Student: The target is a DUF3848 domain-containing protein from Actinomyces: MMKARLIKLHETLFAEMAKTLTPEEIGRLGEEDARGLVARVYSELELRVGKRLCAALSDAEIEEFGDIIDDPESGEIASAVWLEAHCPNYREIVDNTMAEVIEETVEVIAALLRVGVTAAGAPEAVSES

The starting design is a 63-residue minibinder: MKELFEELTDKEKKLVRRLAERMFEILYELFDEIKESGDPELFKFFKEVFEEYEKRYEEIYGR

Predicted structure:
């Protein structure tokens, strides 16, 4: 179930890149920058989803959920059932947060690539004085 | 990202760490599936992504 959301994350990220960046800009990104982009999205999503779930749950519910996810006998199904009962909009929280993180991250990368292109085109005439 | 984590309450930090550990396990499973797919370019790309994610994980949650 969470694995299906990670697959959706990758599809959404690459679709947003294709939508926002030109093929030339995608090519300039390079493997190292693309690696960092994906890893940043994972980390940002974790932090935002976790914070938003904590905001949606009482202090007692936060402790109970933590105990459930720490218990290897509870399994992934028990966690999902618990969340649906105590935070019925958790799927919307995850999906909306994913879209936000991806859009923001791709926009930042696009801005950085475009600044680099502009700087690379700067004239050299003044430096001869 | 470490700044965002440090702003959380102790209870929020505990839950976020637990979610992040679960995410790490799922990413590792996904990486194994990519390895079994037989696509060497995809495997190399995600090997490096996973290594970078591990570094960020230790920077944010390590203790």
């Amino acid at each position: 179930m969470m694995k299906a959301r990670l697959i959706k994350l990758h599809e959404t990220l690459f679709a947003e890149m294709a939508k926002t960046l030109t093929p030339e800009e995608i090519g300039r990104l390079g493997e190292e920058d693309a690696r960092g982009l994906v890893a940043r999205v994972y980390s940002e999503l974790e932090l935002r989803v976790g914070k938003r779930l904590c905001a949606a749950l009482s202090d007692a519910e936060i402790e109970e959920f933590g105990d459930i996810i720490d218990d290897p006998e509870s399994g992934e199904i028990a966690s999902a059932v618990w969340l649906e009962a105590h935070c019925p909009n958790y799927r919307e929280i995850v999906d909306n947060t994913m879209a936000e993180v991806i859009e923001e991250t791709v926009e930042v990368i696009a801005a950085l690539l475009r600044v680099g292109v502009t700087a690379a085109g700067a004239p050299e005439a003044v430096s001869e004085s | 990202m470490k700044e965002l984590f440090e702003e959380l309450t102790d209870k929020e930090k505990k839950l976020v760490r637990r979610l992040a550990e679960r995410m790490f396990e799922i990413l590792y499973e996904l990486f194994d599936e990519i390895k079994e797919s037989g696509d060497p370019e995809l495997f190399k790309f995600f090997k490096e992504v996973f290594e970078e994610y591990e570094k960020r994980y230790e920077e944010i949650y390590g203790r």

Where do they meet?

Tutor: On a largely helical surface of the target. The binder's first helix lies by target L47. Its second runs from target C54, I62 and F65 past E46 to K3 and L6, and its third covers target R35, A39 and Y42. All structures here are predicted, and the binding outcomes are computed from them, not measured. Each variant is compared with the parent, the best design so far.

Student: With L4→M, M23→F and E48→D together, would the binder hold the target more firmly?

Tutor: Yes, more firmly by prediction, and this becomes the parent. In the first helix, L4 only grazes target E44, whereas M4 lies against L47 and K51. In the second, F23 keeps methionine's contacts with target L6 and E46 and adds Y42, a plausible partner for an aromatic ring. In the third, the shorter D48 preserves the salt bridge to target R35. Better packing may explain the gain, but no single substitution can take the credit.

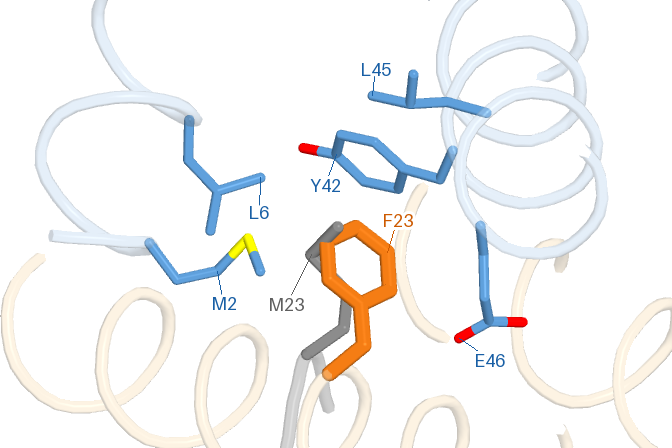
Binder M23→F near target L6, Y42 and E46, with the old side chain gray, the new one orange and target residues blue. These views use one predicted model apiece and draw its polar contacts as dashes; a bond that most other predictions lack is treated as absent in the text.

Student: Suppose R18→K were introduced. What would happen to binding?

Tutor: It is predicted to improve, so K18 is carried forward. In the second helix, R18 forms a salt bridge with target D70. Lysine stays against D70, with no bridge evident in this model, and also touches I69. Its flexible carbon chain may suit that hydrophobic neighbor while keeping a positive charge near the acid.

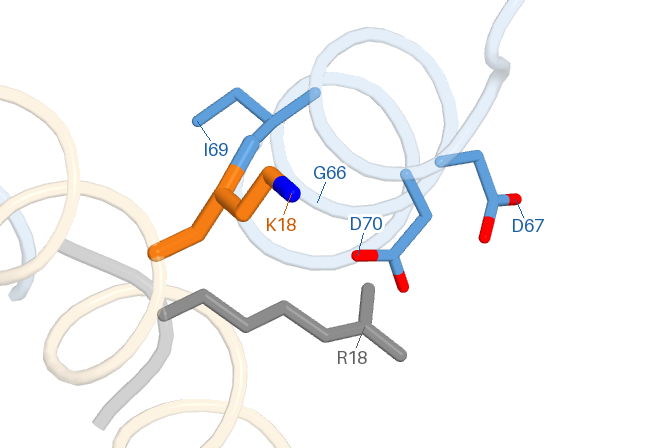
Binder R18→K beside target G66, I69 and D70.

Student: Would you expect K11→I with R56→N to loosen the hold?

Tutor: No, the modelled hold tightens, and both join the parent. At the start of the second helix, I11 gives up lysine's salt bridge with target E63 and rests on D59 and I62. In the third helix, R56 sits close to target R40, where like charges repel. Neutral N56 leaves R40 and hydrogen-bonds to S43. Either the hydrophobic contact or the relief of repulsion could be responsible.

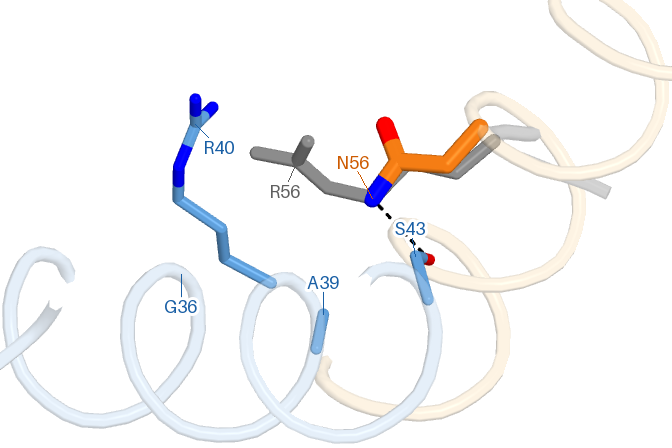
Binder R56→N near target A39, R40 and S43.

Student: Would you keep or drop a variant with F5→R and Y61→K?

Tutor: Drop it; predicted binding suffers badly, and the binder has no reliable placement. In the parent, F5 in the first helix and Y61 in the third both lean on target L47, and Y61 hydrogen-bonds to E46. Two charged chains probably cover that leucine poorly compared with two rings, though their effects cannot be separated.

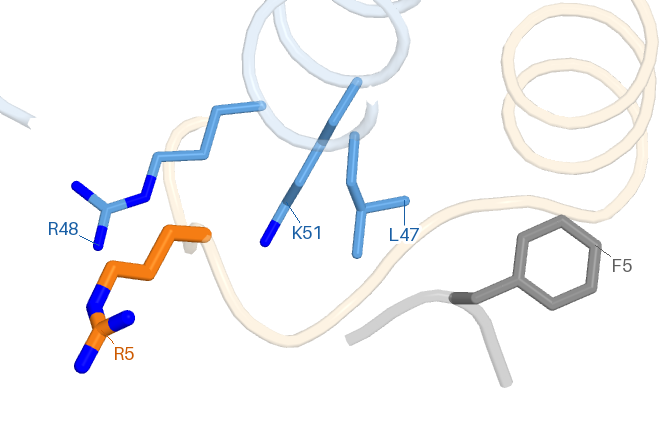
Binder F5→R, laid onto the earlier design's pose, near target L47, R48 and K51.

Student: Should I expect L8→I, L19→Q and F46→V to leave binding intact, or change it?

Tutor: Change it, much for the worse in the prediction, which finds no convincing docking. In the parent, loop residue L8 touches target K51, L19 in the second helix meets F65 and I69, and F46 in the third meets H10. Glutamine brings a polar group to a greasy patch, valine has less reach than phenylalanine, and isoleucine branches differently from leucine. Any of these might contribute.

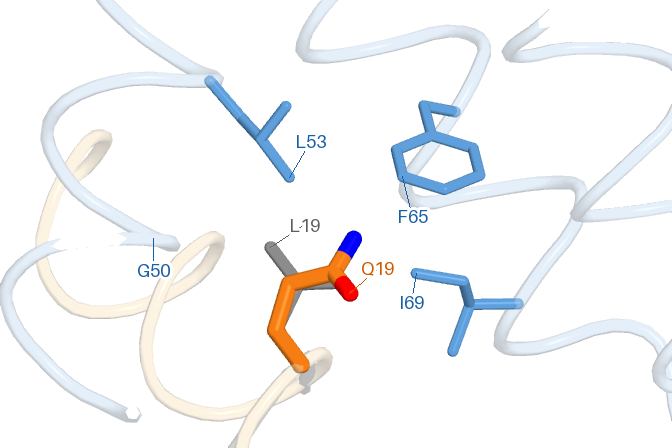
Binder L19→Q, laid onto the earlier design's pose, near target L53, F65 and I69.

Student: Tell me what E7→P with V16→Q does to affinity.

Tutor: It sharply lowers the expected affinity, leaving the binder's position uncertain. The parent's E7 only brushes target K51, but proline could distort the end of the first helix. V16, in the second helix, sits against target G50. Glycine lets a neighboring helix approach closely, so a longer, polar glutamine may fit badly there.

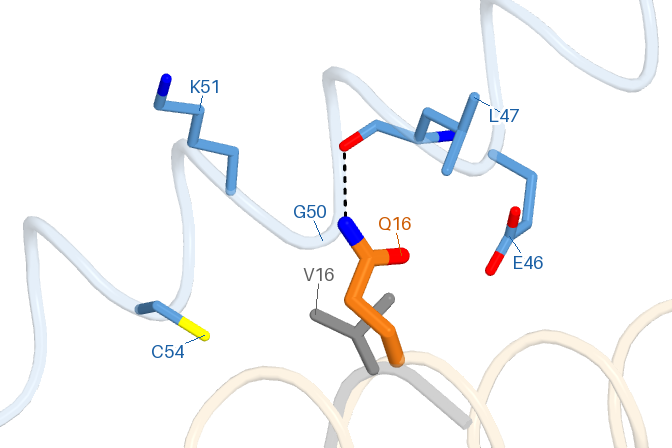
Binder V16→Q near target L47, G50 and C54.

Student: Would R22→K make the binder hold on more firmly?

Tutor: No, about as firmly as before in the model, so the parent stays. From the second helix, R22 touches target I69 and hydrogen-bonds to its backbone. Lysine retains the contact without the bond, suggesting that the bond adds little.

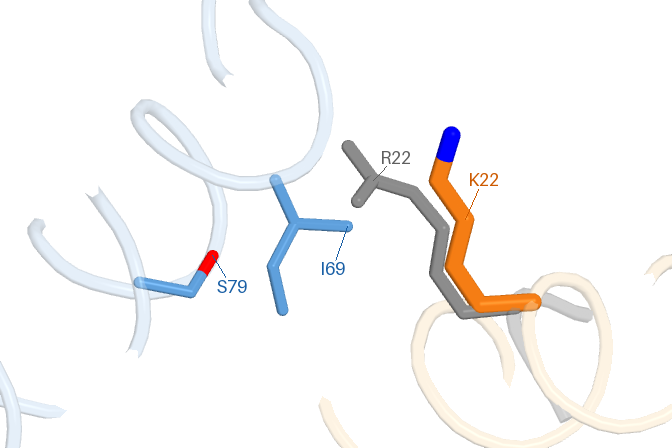
Binder R22→K beside target I69 and S79.

Student: Suppose we introduce E52→I. What happens to binding?

Tutor: It would likely improve, and I52 enters the parent. In the third helix, E52 touches target A39, while isoleucine reaches both A39 and R35. A hydrophobic side chain plausibly suits alanine's methyl group and arginine's carbon stem. Contacts also appear farther away, including binder F23 with target L45 and binder L30 with target I7, so the benefit may not be purely local.

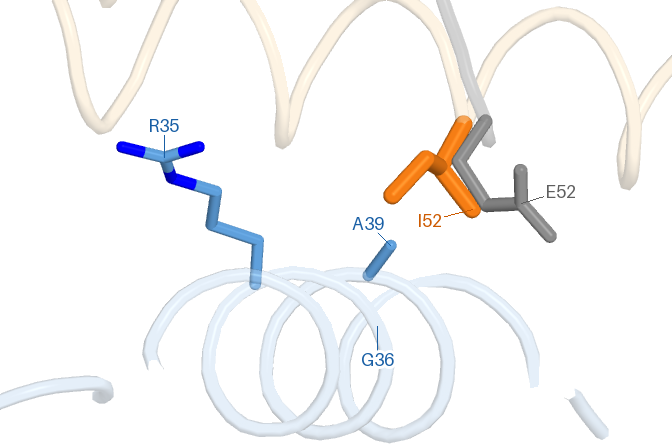
Binder E52→I beside target R35, G36 and A39.

Student: On this new parent, would you expect R22→K to loosen the hold?

Tutor: No, the computed hold is essentially unchanged, and R22 remains. Lysine again loses the hydrogen bond to the backbone of target I69 while resting against that residue. Either long, positive side chain seems acceptable here.

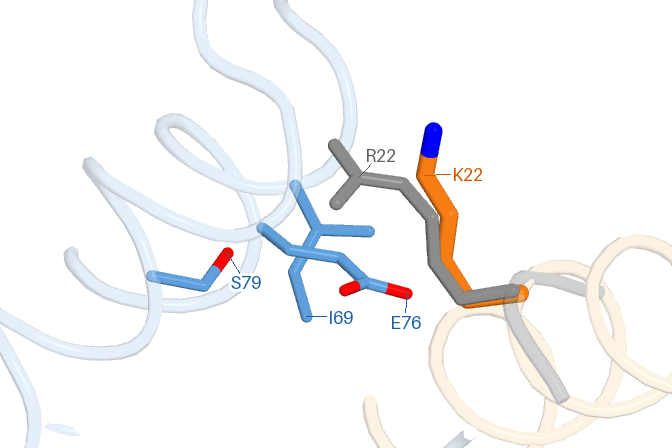
Binder R22→K near target I69, E76 and S79.

Student: Would you keep or drop V16→Y combined with E29→Q?

Tutor: Drop it; predicted binding is far weaker, with no trustworthy bound arrangement. Both sit in the second helix. Tyrosine may crowd target G50, where valine fits, and glutamine removes the charge behind E29's salt bridge to target K3. Both variants that enlarge position 16 fare poorly, which hints at limited room, but each carries another substitution.

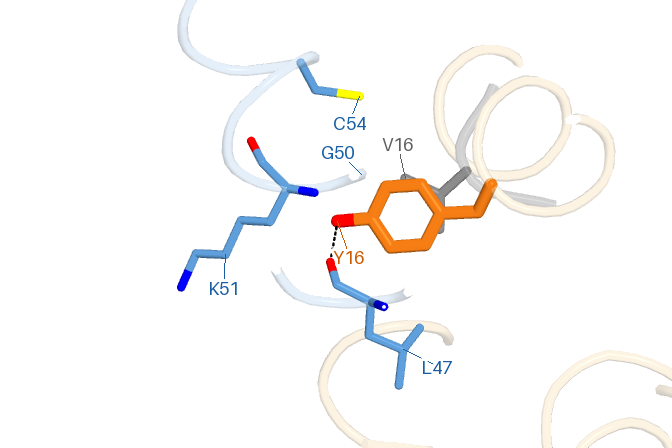
Binder V16→Y near target L47, G50 and K51.

Student: Should I expect Y53→W to leave binding intact?

Tutor: No, the prediction is much worse, so Y53 stays. From the third helix, tyrosine lies against target Y42 and E46 and hydrogen-bonds to E46. Tryptophan touches Y42 and S43 but loses E46 altogether, and several second-helix contacts disappear too. Being aromatic is apparently not enough; the placement of tyrosine's hydroxyl probably matters.

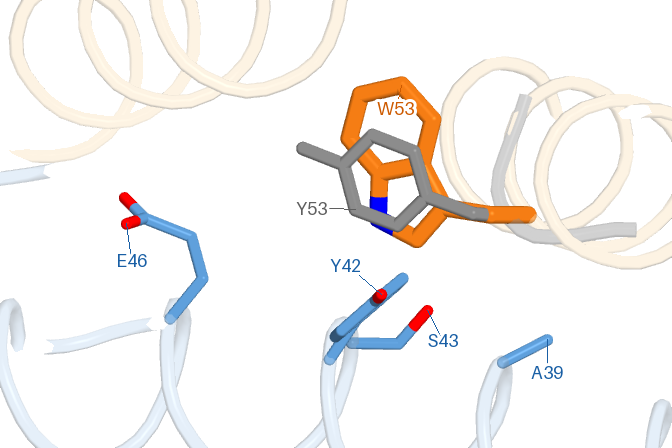
Binder Y53→W near target Y42, S43 and E46.

Student: Tell me what F45→S does to affinity.

Tutor: It lowers the predicted affinity, and the variant is set aside. F45, in the third helix, nestles among target F14, A34, R35 and V38. Serine only skims R35. Being small and polar, it presumably leaves this mostly hydrophobic patch uncovered.

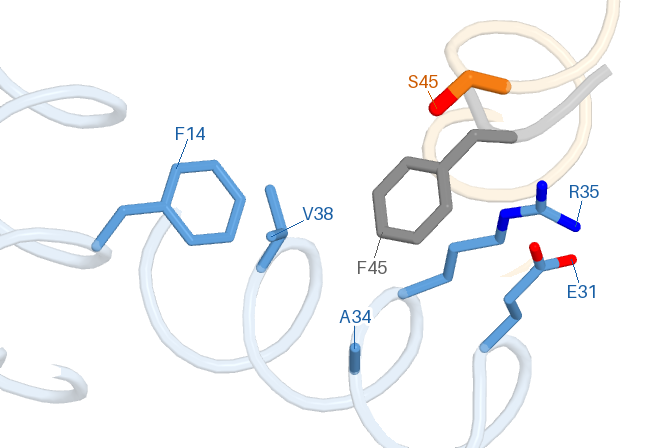
Binder F45→S near target F14, A34, R35 and V38.

Student: With F46→Y and Y53→M, would the binder hold on more firmly?

Tutor: No, far less firmly in the model, so neither is kept. In the third helix, Y46 gains a hydrogen bond to target H10 but loses phenylalanine's contact with Y42. M53 touches target A39 and Y42, yet cannot reproduce tyrosine's bond to E46. That loss echoes the tryptophan variant, although Y46 may share the blame.

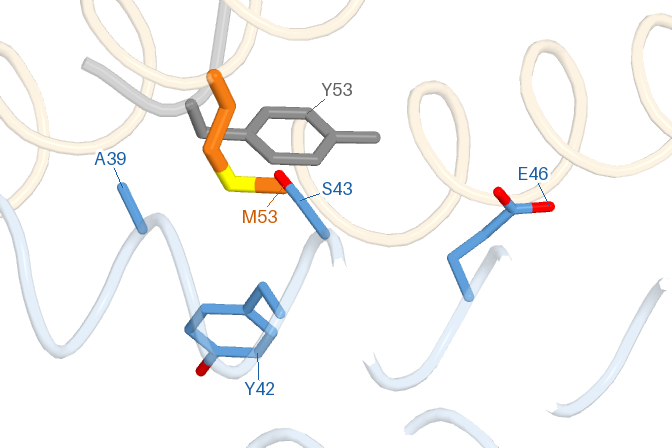
Binder Y53→M near target A39, Y42 and E46.

Student: Suppose L30→I were introduced. What would binding do?

Tutor: It is expected to improve, making this the parent. In the second helix, leucine meets target L6 and I7. Isoleucine keeps both and adds K3, although binder F46 loses contact with target Y42. The two side chains are equal in size, so the gain probably comes from shape, with the branch nearer the backbone fitting this surface better.

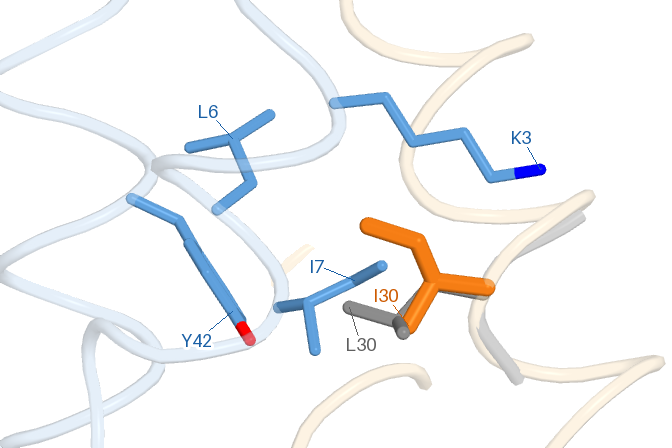
Binder L30→I beside target K3, L6 and I7.

Student: Would you expect F5→Y to loosen the hold?

Tutor: No, the predicted hold is about the same, and the parent keeps F5. Either ring rests on target L47 from the first helix, and the added hydroxyl finds no evident partner on the target. The ring seems to supply what this position needs.

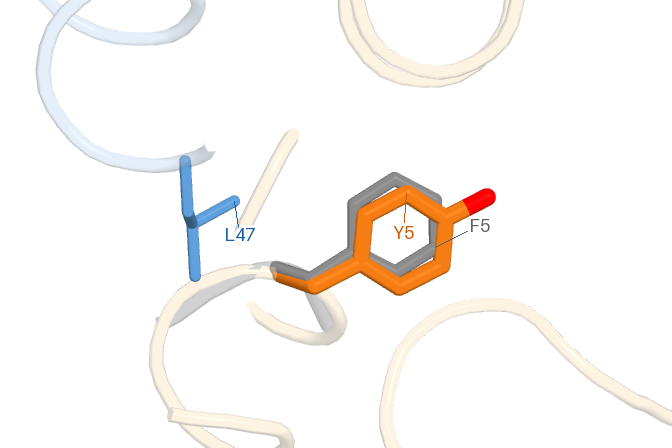
Binder F5→Y beside target L47.

Student: Would you keep the Y53→I variant or drop it?

Tutor: Drop it; computed binding falls steeply. Isoleucine touches target A39 and Y42 but loses both the contact and the hydrogen bond with E46. Every replacement tried at this third-helix position keeps Y42, loses E46 and fares much worse, which points to the E46 interaction as important.

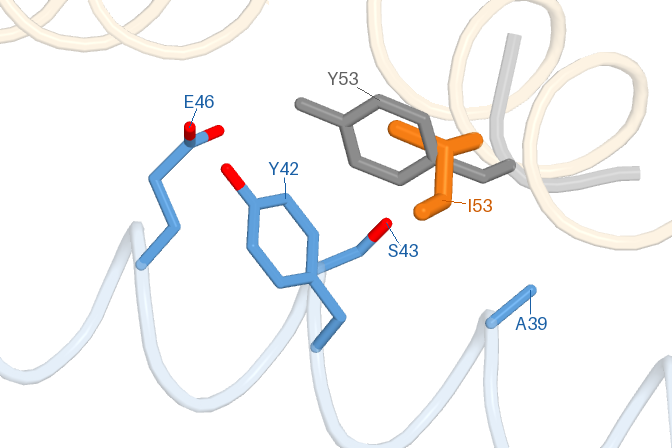
Binder Y53→I near target A39, Y42 and E46.

Student: Which design comes out best overall?

Tutor: The one carrying L4→M, K11→I, R18→K, M23→F, L30→I, E48→D, E52→I and R56→N. It is predicted to bind far better than the start, with a confidently modelled interface. Its sequence is: MKEMFEELTDIEKKLVRKLAERFFEILYEIFDEIKESGDPELFKFFKDVFEIYEKNYEEIYGR

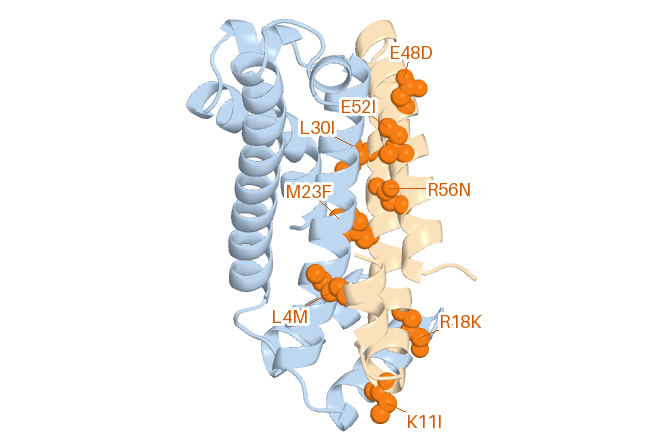
The whole final complex, with the target pale blue, the binder pale orange and side chains that differ from the start as orange spheres.

Student: What does this target want from a binder?

Tutor: The predictions favor broad hydrophobic packing with a few well-placed polar groups. The clearest preferences are binder Y53, bonding to target E46, and binder F45, covering target F14, A34 and V38. They also favor isoleucine at binder 30 by target L6 and I7, isoleucine at 52 by target R35 and A39, and lysine at 18, which forms a salt bridge with target D70 in the final model. Binder 5 accepts phenylalanine or tyrosine, and 22 accepts arginine or lysine.

Support for binder M4, I11, F23, D48 and N56 comes only from combined substitutions, as does the case for preserving V16, L19, F46 and Y61. With that caution, the predictions argue against bulk facing target G50, polar or charged replacements over target L47, F65 and I69, and positive charge beside target R40. Most clearly, they disfavor shrinking binder F45 to serine or giving up the tyrosine that reaches target E46.